# Shaping a minibinder for an EthD domain protein

The target is an EthD domain-containing protein from Gammaproteobacteria bacterium SG8_31. Its binding site combines strands rich in aromatic residues, neighboring loops, and helices bearing both nonpolar and charged side chains.

Target sequence: MVRFISCLRRREDISEVDFRRYWDADEFADLVTRMARTVGAEHYQFKRTLVVEANENIQRMRGGAAPFDGIIEYWFSGRIAKLDELLEIPSTRQVLSDMNEYQAQFVDISRSCGFFTEG

Starting 65-residue binder: SSKRAIMELILFMKVYEYLPKAKGKSSAELRRVIKRLVRENGLEALGLSDETIRKLVSVMKEATK

Predicted starting complex, target first:
């Protein structure tokens, strides 16, 4: 089946401490849960990137981009909601709005990305 | 079919990923965005009805008002 992965970067005007507070808050966990239920994900995880020198060393040694600051993963292996049904449910609009507003407080969307993978 | 369901999920999640850019856009602009997302992601076989596109635009506007 498929997996959707959202890779998020911290806004430059938000400290690592504040990013952690937004990420670890019950409100964010609740939003991820609501999003997963809305889209029909059977499993999900969200993980904040460790702030450790080892990550900087890996980037320096390989010449790669800076790591993302957090990852959300959704697993889709079974029943997937039909698009027309999702669009008619009022809670769909609410979860999309709430997540968009919440992430805007600490996520730099222009340096973040989302993509599907094999699952 | 499961293939259609996956295609619909792809479109929904691509619309979700676009939402931060949707604020302030007109219905006509958002319809063009939806069609572009369909082309860019190979989703033409969905054959979206005008009504489904209108519903998508409505959701995008509500989520970003």
């Amino acid at each position: 089946m498929v997996r959707f992965i959202s890779c998020l970067r911290r806004r430059e005007d938000i400290s690592e401490v504040d990013f952690r507070r937004y990420w670890d808050a019950d409100e964010f966990a609740d939003l991820v849960t609501r999003m997963a239920r809305t889209v029909g994900a059977e499993h999900y995880q969200f993980k904040r990137t460790l702030v450790v020198e080892a990550n900087e060393n890996i980037q320096r040694m390989r010449g790669g981009a800076a790591p993302f600051d957090g990852i959300i993963e959704y697993w889709f292996s079974g029943r997937i909601a039909k698009l027309d049904e999702l669009l008619e449910i009022p809670s769909t609009r609410q979860v999309l709005s709430d997540m968009n507003e919440y992430q805007a407080q600490f996520v730099d969307i222009s340096r973040s990305c989302g993509f599907f993978t094999e699952g | 079919s499961s293939k259609r369901a996956i295609m619909e999920l792809i479109l929904f999640m691509k619309v979700y990923e676009y939402l931060p850019k949707a604020k302030g856009k007109s219905s006509a602009e958002l319809r063009r965005v939806i069609k572009r997302l369909v082309r860019e992601n190979g989703l033409e076989a969905l054959g979206l009805s005008d009504e489904t596109i209108r519903k998508l635009v409505s959701v995008m506007k509500e989520a970003t008002k």

Binder helix 1 lies against the target's strands and helices, while binder helix 3 follows the target from D84 to S97. All structures and binding outcomes here are computed predictions, not measurements.

Each variant makes one or more swaps in the binder and is compared with the reference, the best design so far. Swaps carry forward only when a variant becomes the reference.

## Helix 1 and its surroundings

Binder E8 touches target L83 and hydrogen-bonds to its backbone. What does E8S do?

Result: Predicted affinity falls. Serine touches target K82 and L83 but is probably too short to keep the hydrogen bond. Binder K55 also loses its packing against target L87 and E88.

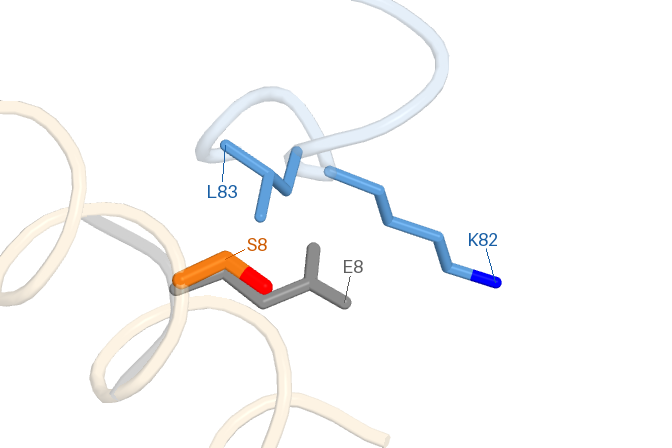
E8S beside target K82 and L83, with the old side chain gray, the new one orange and target residues blue. Each close-up shows one of several predicted models, with close polar atoms joined by dashes; some don't hold up in repeat predictions, and the text doesn't count them.

Binder S1 has no steady contact, A5 grazes target I80, and M13 meets target F4, V39 and F116. How does S1I+A5E+M13F fare?

Result: Predicted binding is stronger, and this becomes the reference. I1 forms a backbone-to-backbone hydrogen bond with target S77, E5 bonds to the backbone of target I80, and F13 adds target Y74 and F76. Binder Y16 also gains a hydrogen bond to target Q103. The new ring plausibly fills an aromatic pocket, but no single swap can take the credit.

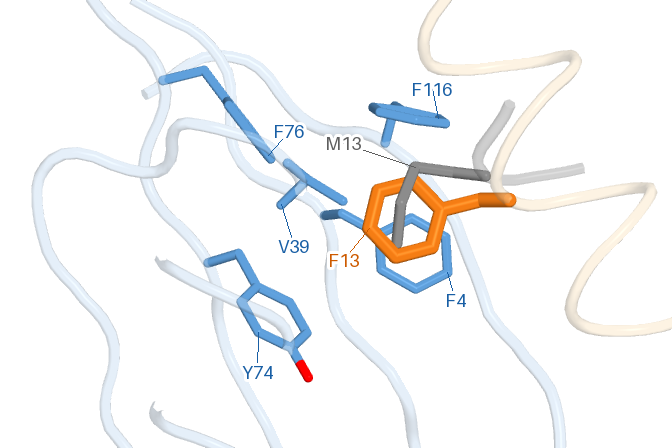
M13F among target F4, V39, Y74, F76 and F116.

Binder L9 sits against target F76, I80 and F116. What follows from L9H?

Result: Predicted affinity falls sharply. Histidine keeps those neighbors and hydrogen-bonds to the backbone of target V39, while binder I1 loses its bond to target S77. Burying a polar ring may cost more than the new bond repays.

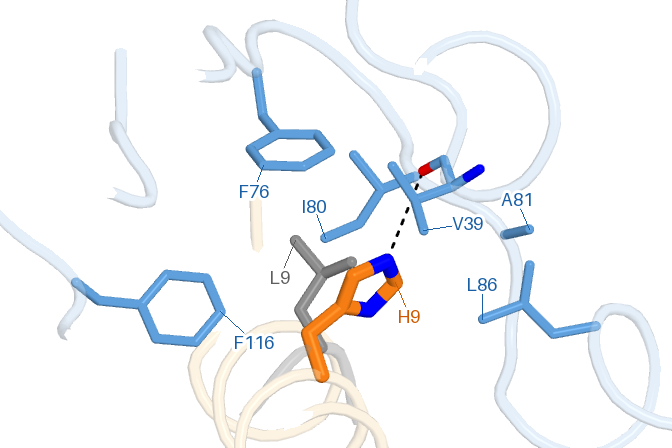
L9H with target V39, F76, I80 and F116.

Binder E17 touches target F4 and bonds to the backbone of target G114. What about E17F?

Result: The swap is predicted to be tolerated, with essentially no change, so the reference stays. The ring reaches target F4, S6, I109, S112, C113 and G114, but this wider packing may only offset the lost hydrogen bond.

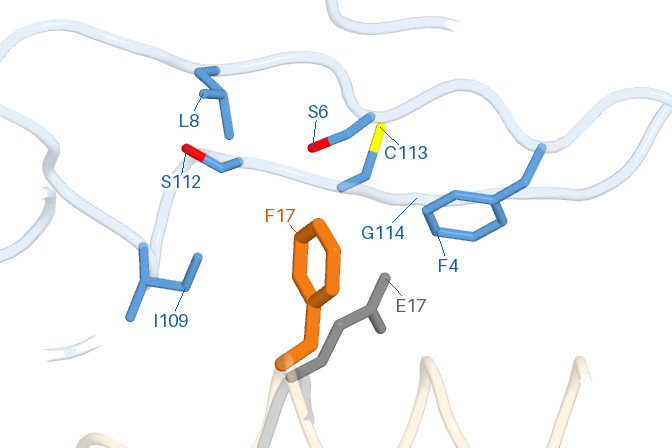
E17F with target F4, S6, I109 and S112 through G114.

Binder P20 rests on target I109. How does P20L compare?

Result: Predicted binding is weaker. Leucine keeps target I109 and adds N100, so the contacts do not explain the loss.

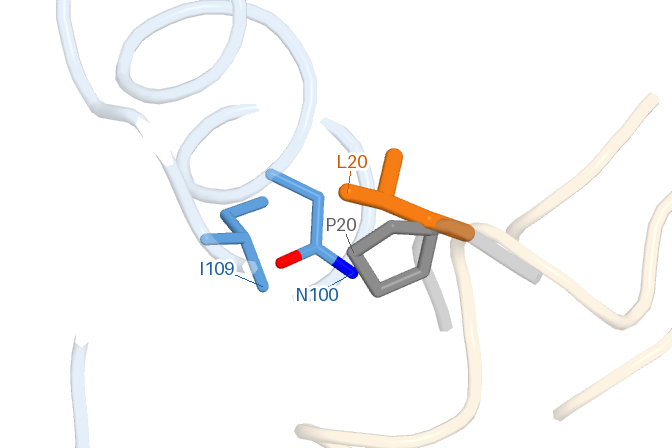
P20L beside target N100 and I109.

Binder L9 meets target F76, I80 and F116; binder F12 lies among target V39, L83, L86, T92 and L96; and binder K55 touches target L87 and salt-bridges to E88. What happens with L9I+F12E+K55Q?

Result: The combination is predicted to be severely damaging, and no bound arrangement can be modelled reliably. Putting a charge in the largely nonpolar pocket of binder F12 is a likely cause, though that swap is not isolated.

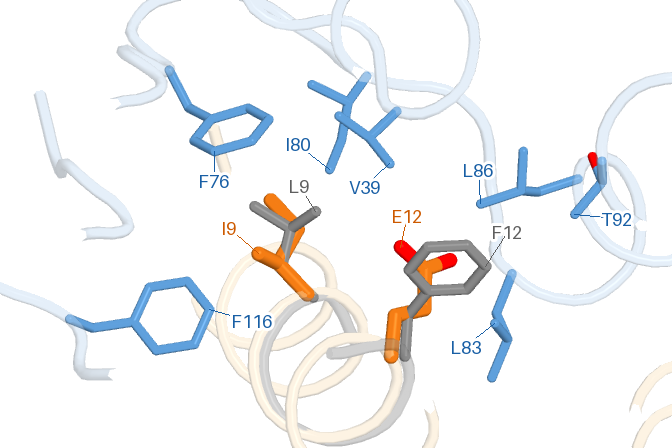
F12E and L9I laid onto the reference pose, near target V39, F76, I80, L83, L86, T92 and F116.

## The end of helix 3

Binder A63 contacts target L96 and S97. What does A63V bring?

Result: Predicted affinity rises, making this the reference. Valine keeps both contacts and adds target R93, probably filling space that alanine leaves open. The gain comes despite binder Y16 losing its bond to target Q103.

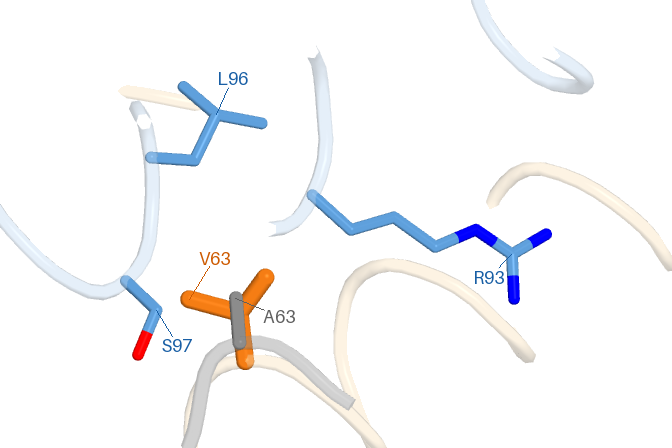
A63V against target R93, L96 and S97.

Binder E62 lies against target R93 and forms a salt bridge with it. How does E62F fare?

Result: The swap is expected to enhance affinity and joins the reference. F62 covers target R93, Q94 and S97, while binder V63 trades target R93 for N100. A broad ring lying on the carbon portions of polar side chains may be worth more than a salt bridge competing with water.

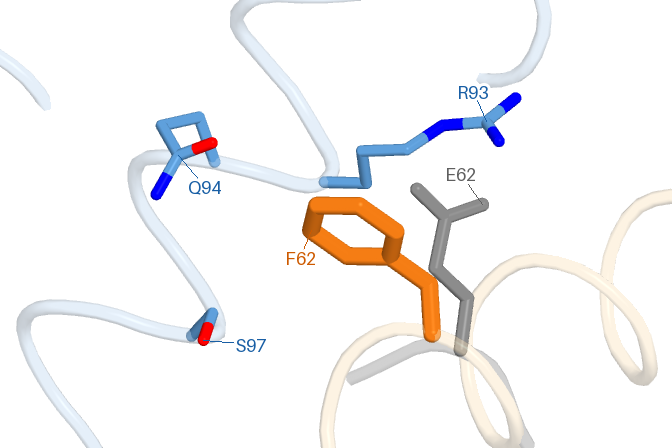
E62F against target R93, Q94 and S97.

## Across both contact helices

Binder E8 bonds to the backbone of target L83, V59 touches target R93, and V63 meets target L96, S97 and N100. What comes of E8L+V59Q+V63H?

Result: Predicted binding is far weaker, and the binder's placement becomes uncertain. Leucine cannot make the side-chain hydrogen bond, and two compact nonpolar groups turn larger and polar. Any of these changes could contribute.

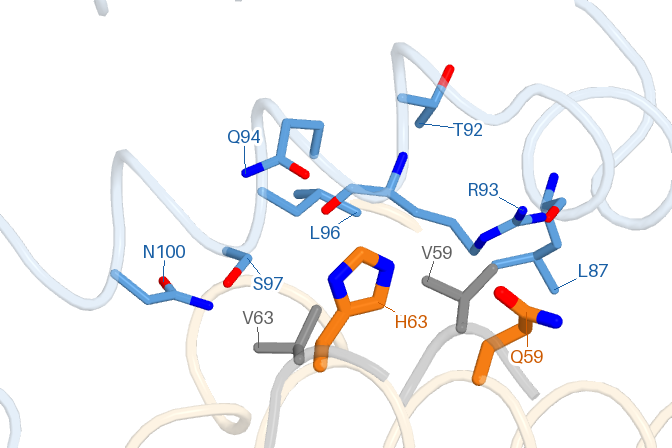
V63H and V59Q near target L87, R93, L96, S97 and N100.

Binder Y16 contacts target M35, L96 and M99, L56 meets target L87, and S58 brushes target R93. What does Y16H+L56N+S58R do?

Result: Predicted affinity falls steeply. H16 loses target M35, N56 still touches target L87, and R58 finds no steady partner. Poorer nonpolar packing is a plausible reason, but the three effects cannot be separated.

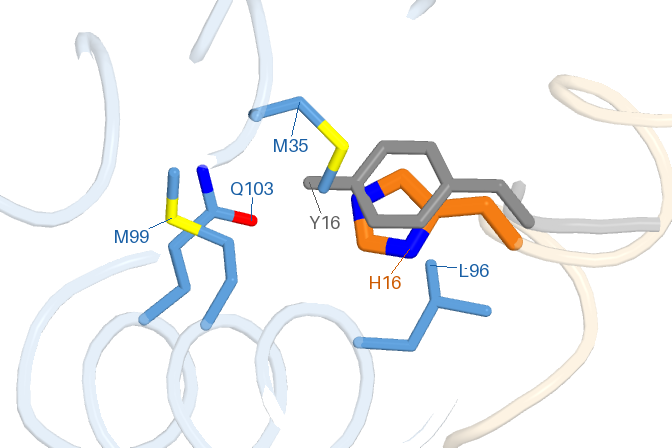
Y16H with target M35, L96, M99 and Q103.

## The binder's two ends

Binder I1 touches target S77, and their backbones share a hydrogen bond. What about I1F?

Result: This swap is expected to reduce affinity. Phenylalanine spreads over target V2, F76, S77, G78 and I80, but the backbone bond disappears, as does the bond from binder E5 to target I80. Accommodating the ring may pull those partners out of alignment.

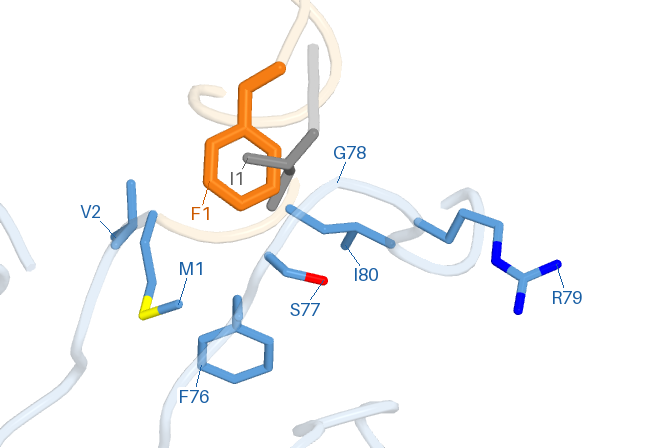
I1F near target V2, F76, S77, G78 and I80.

Binder F62 covers target R93, Q94 and S97. How does F62P compare?

Result: Predicted affinity falls. The backbones of binder P62 and S58 hydrogen-bond to target R93, but the ring's packing is gone and binder V63 loses target L96 and N100. Proline probably distorts the end of the helix too.

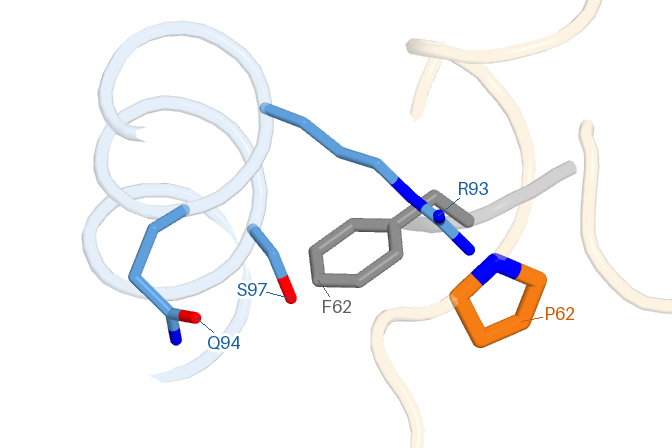
F62P beside target R93, Q94 and S97.

## The target's strands and helical face

Binder L9 still nestles against target F76, I80 and F116. What happens with L9Y?

Result: Predicted binding is much weaker. Tyrosine keeps those contacts and, like histidine, bonds to the backbone of target V39. Binder I1 loses target S77 and binder I6 loses target V2, suggesting that a bulky polar ring here displaces the start of the chain.

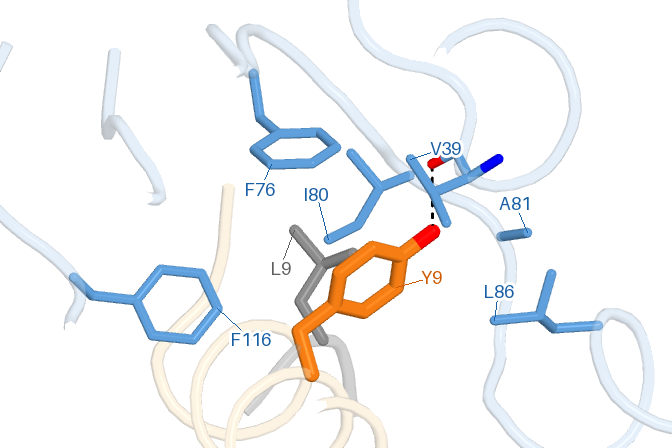
L9Y with target V39, F76, I80 and F116.

And L9V, which puts a smaller side chain against the same three target residues?

Result: Predicted affinity falls, though less than with either ring. Valine retains all three partners, but its shorter, branched shape may fit less snugly and is less favorable in a helix.

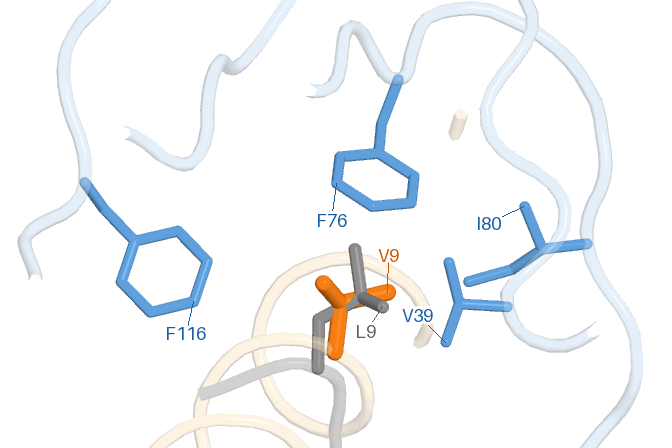
L9V among target V39, F76, I80 and F116.

Binder V63 rests against target L96, S97 and N100. What does V63N do?

Result: The swap is predicted to be damaging. Asparagine only skims target S97 and E101. Its polar amide is probably a poor partner for target L96, which both alanine and valine contact.

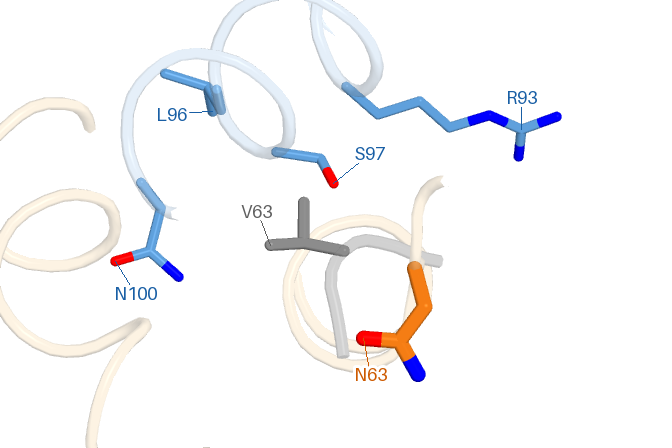
V63N near target R93, L96, S97 and N100.

Binder V59 leans on target R93. How does V59G fare?

Result: It is expected to reduce affinity greatly. Glycine makes only glancing contact with target L87 and R93. Other contacts rearrange, with binder F12 losing target T92 and binder E17 losing target F4. A gap and a more flexible helix may together shift how the binder sits.

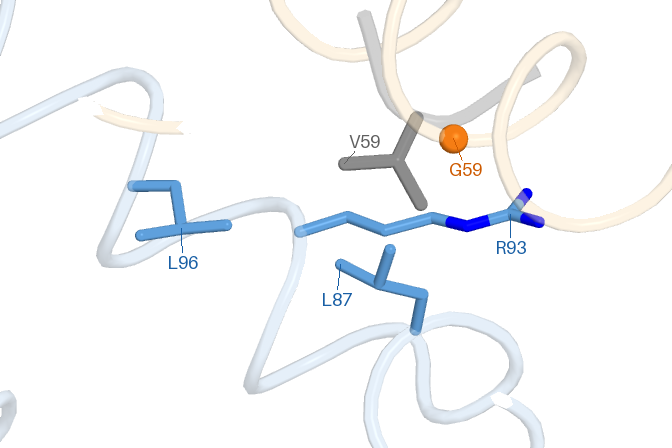
V59G beside target L87, R93 and L96.

Binder E5 salt-bridges to target R79 and bonds to the backbone of target I80, E17 touches target F4, and V59 meets target R93. What follows from E5S+E17Q+V59L?

Result: Predicted binding is weaker. Q17 gains a bond to the backbone of target G114 and L59 adds target L96, but S5 keeps only its packing with target I80. Binder I1 also loses its bond to target S77. The lost polar links may outweigh the gains, though no swap is tested alone.

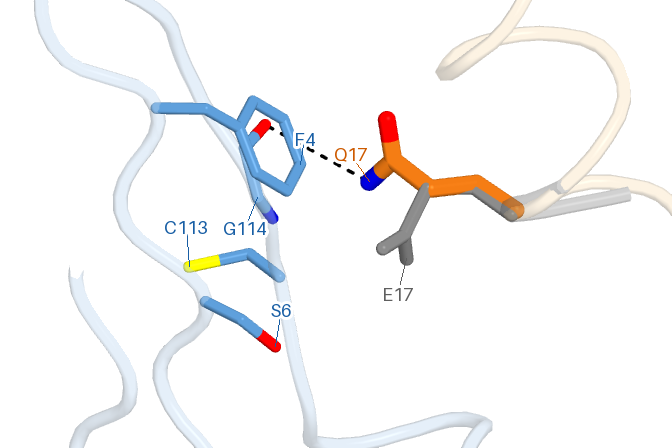
E17Q with target F4, S6, C113 and G114.

## The whole interface

The best design carries S1I+A5E+M13F+E62F+A63V, and its predicted binding is far stronger than that of the starting binder, with a confidently modelled interface.

Final sequence: ISKREIMELILFFKVYEYLPKAKGKSSAELRRVIKRLVRENGLEALGLSDETIRKLVSVMKFVTK

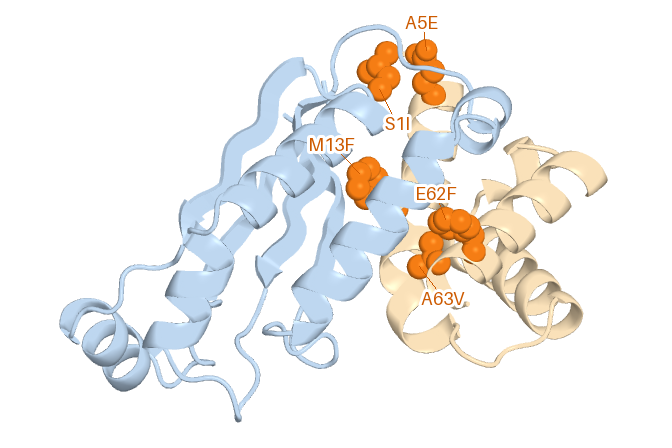
The final complex, with the target pale blue, the binder pale orange and side chains that differ from the start as orange spheres.

What does this target want? On binder helix 1, the predictions favor a largely nonpolar face: leucine at 9 against target F76, I80 and F116, and aromatic rings at 12, 13 and 16, although the evidence for those rings comes from combined swaps. Around that face, they favor hydrogen bonds to the target's backbone, from the main chain of binder I1 and from glutamates at 5 and 8.

On binder helix 3, they favor valine at 59, phenylalanine at 62 and valine at 63, covering the target helix from R93 to N100.

The predictions argue against polar rings or the smaller valine at binder position 9, serine at 8, leucine replacing proline at 20, glycine at 59, proline at 62, asparagine at 63 and probably a charge at 12. Extra contacts alone are a poor guide: phenylalanine at 1 or 17 touches more of the target without improving predicted affinity.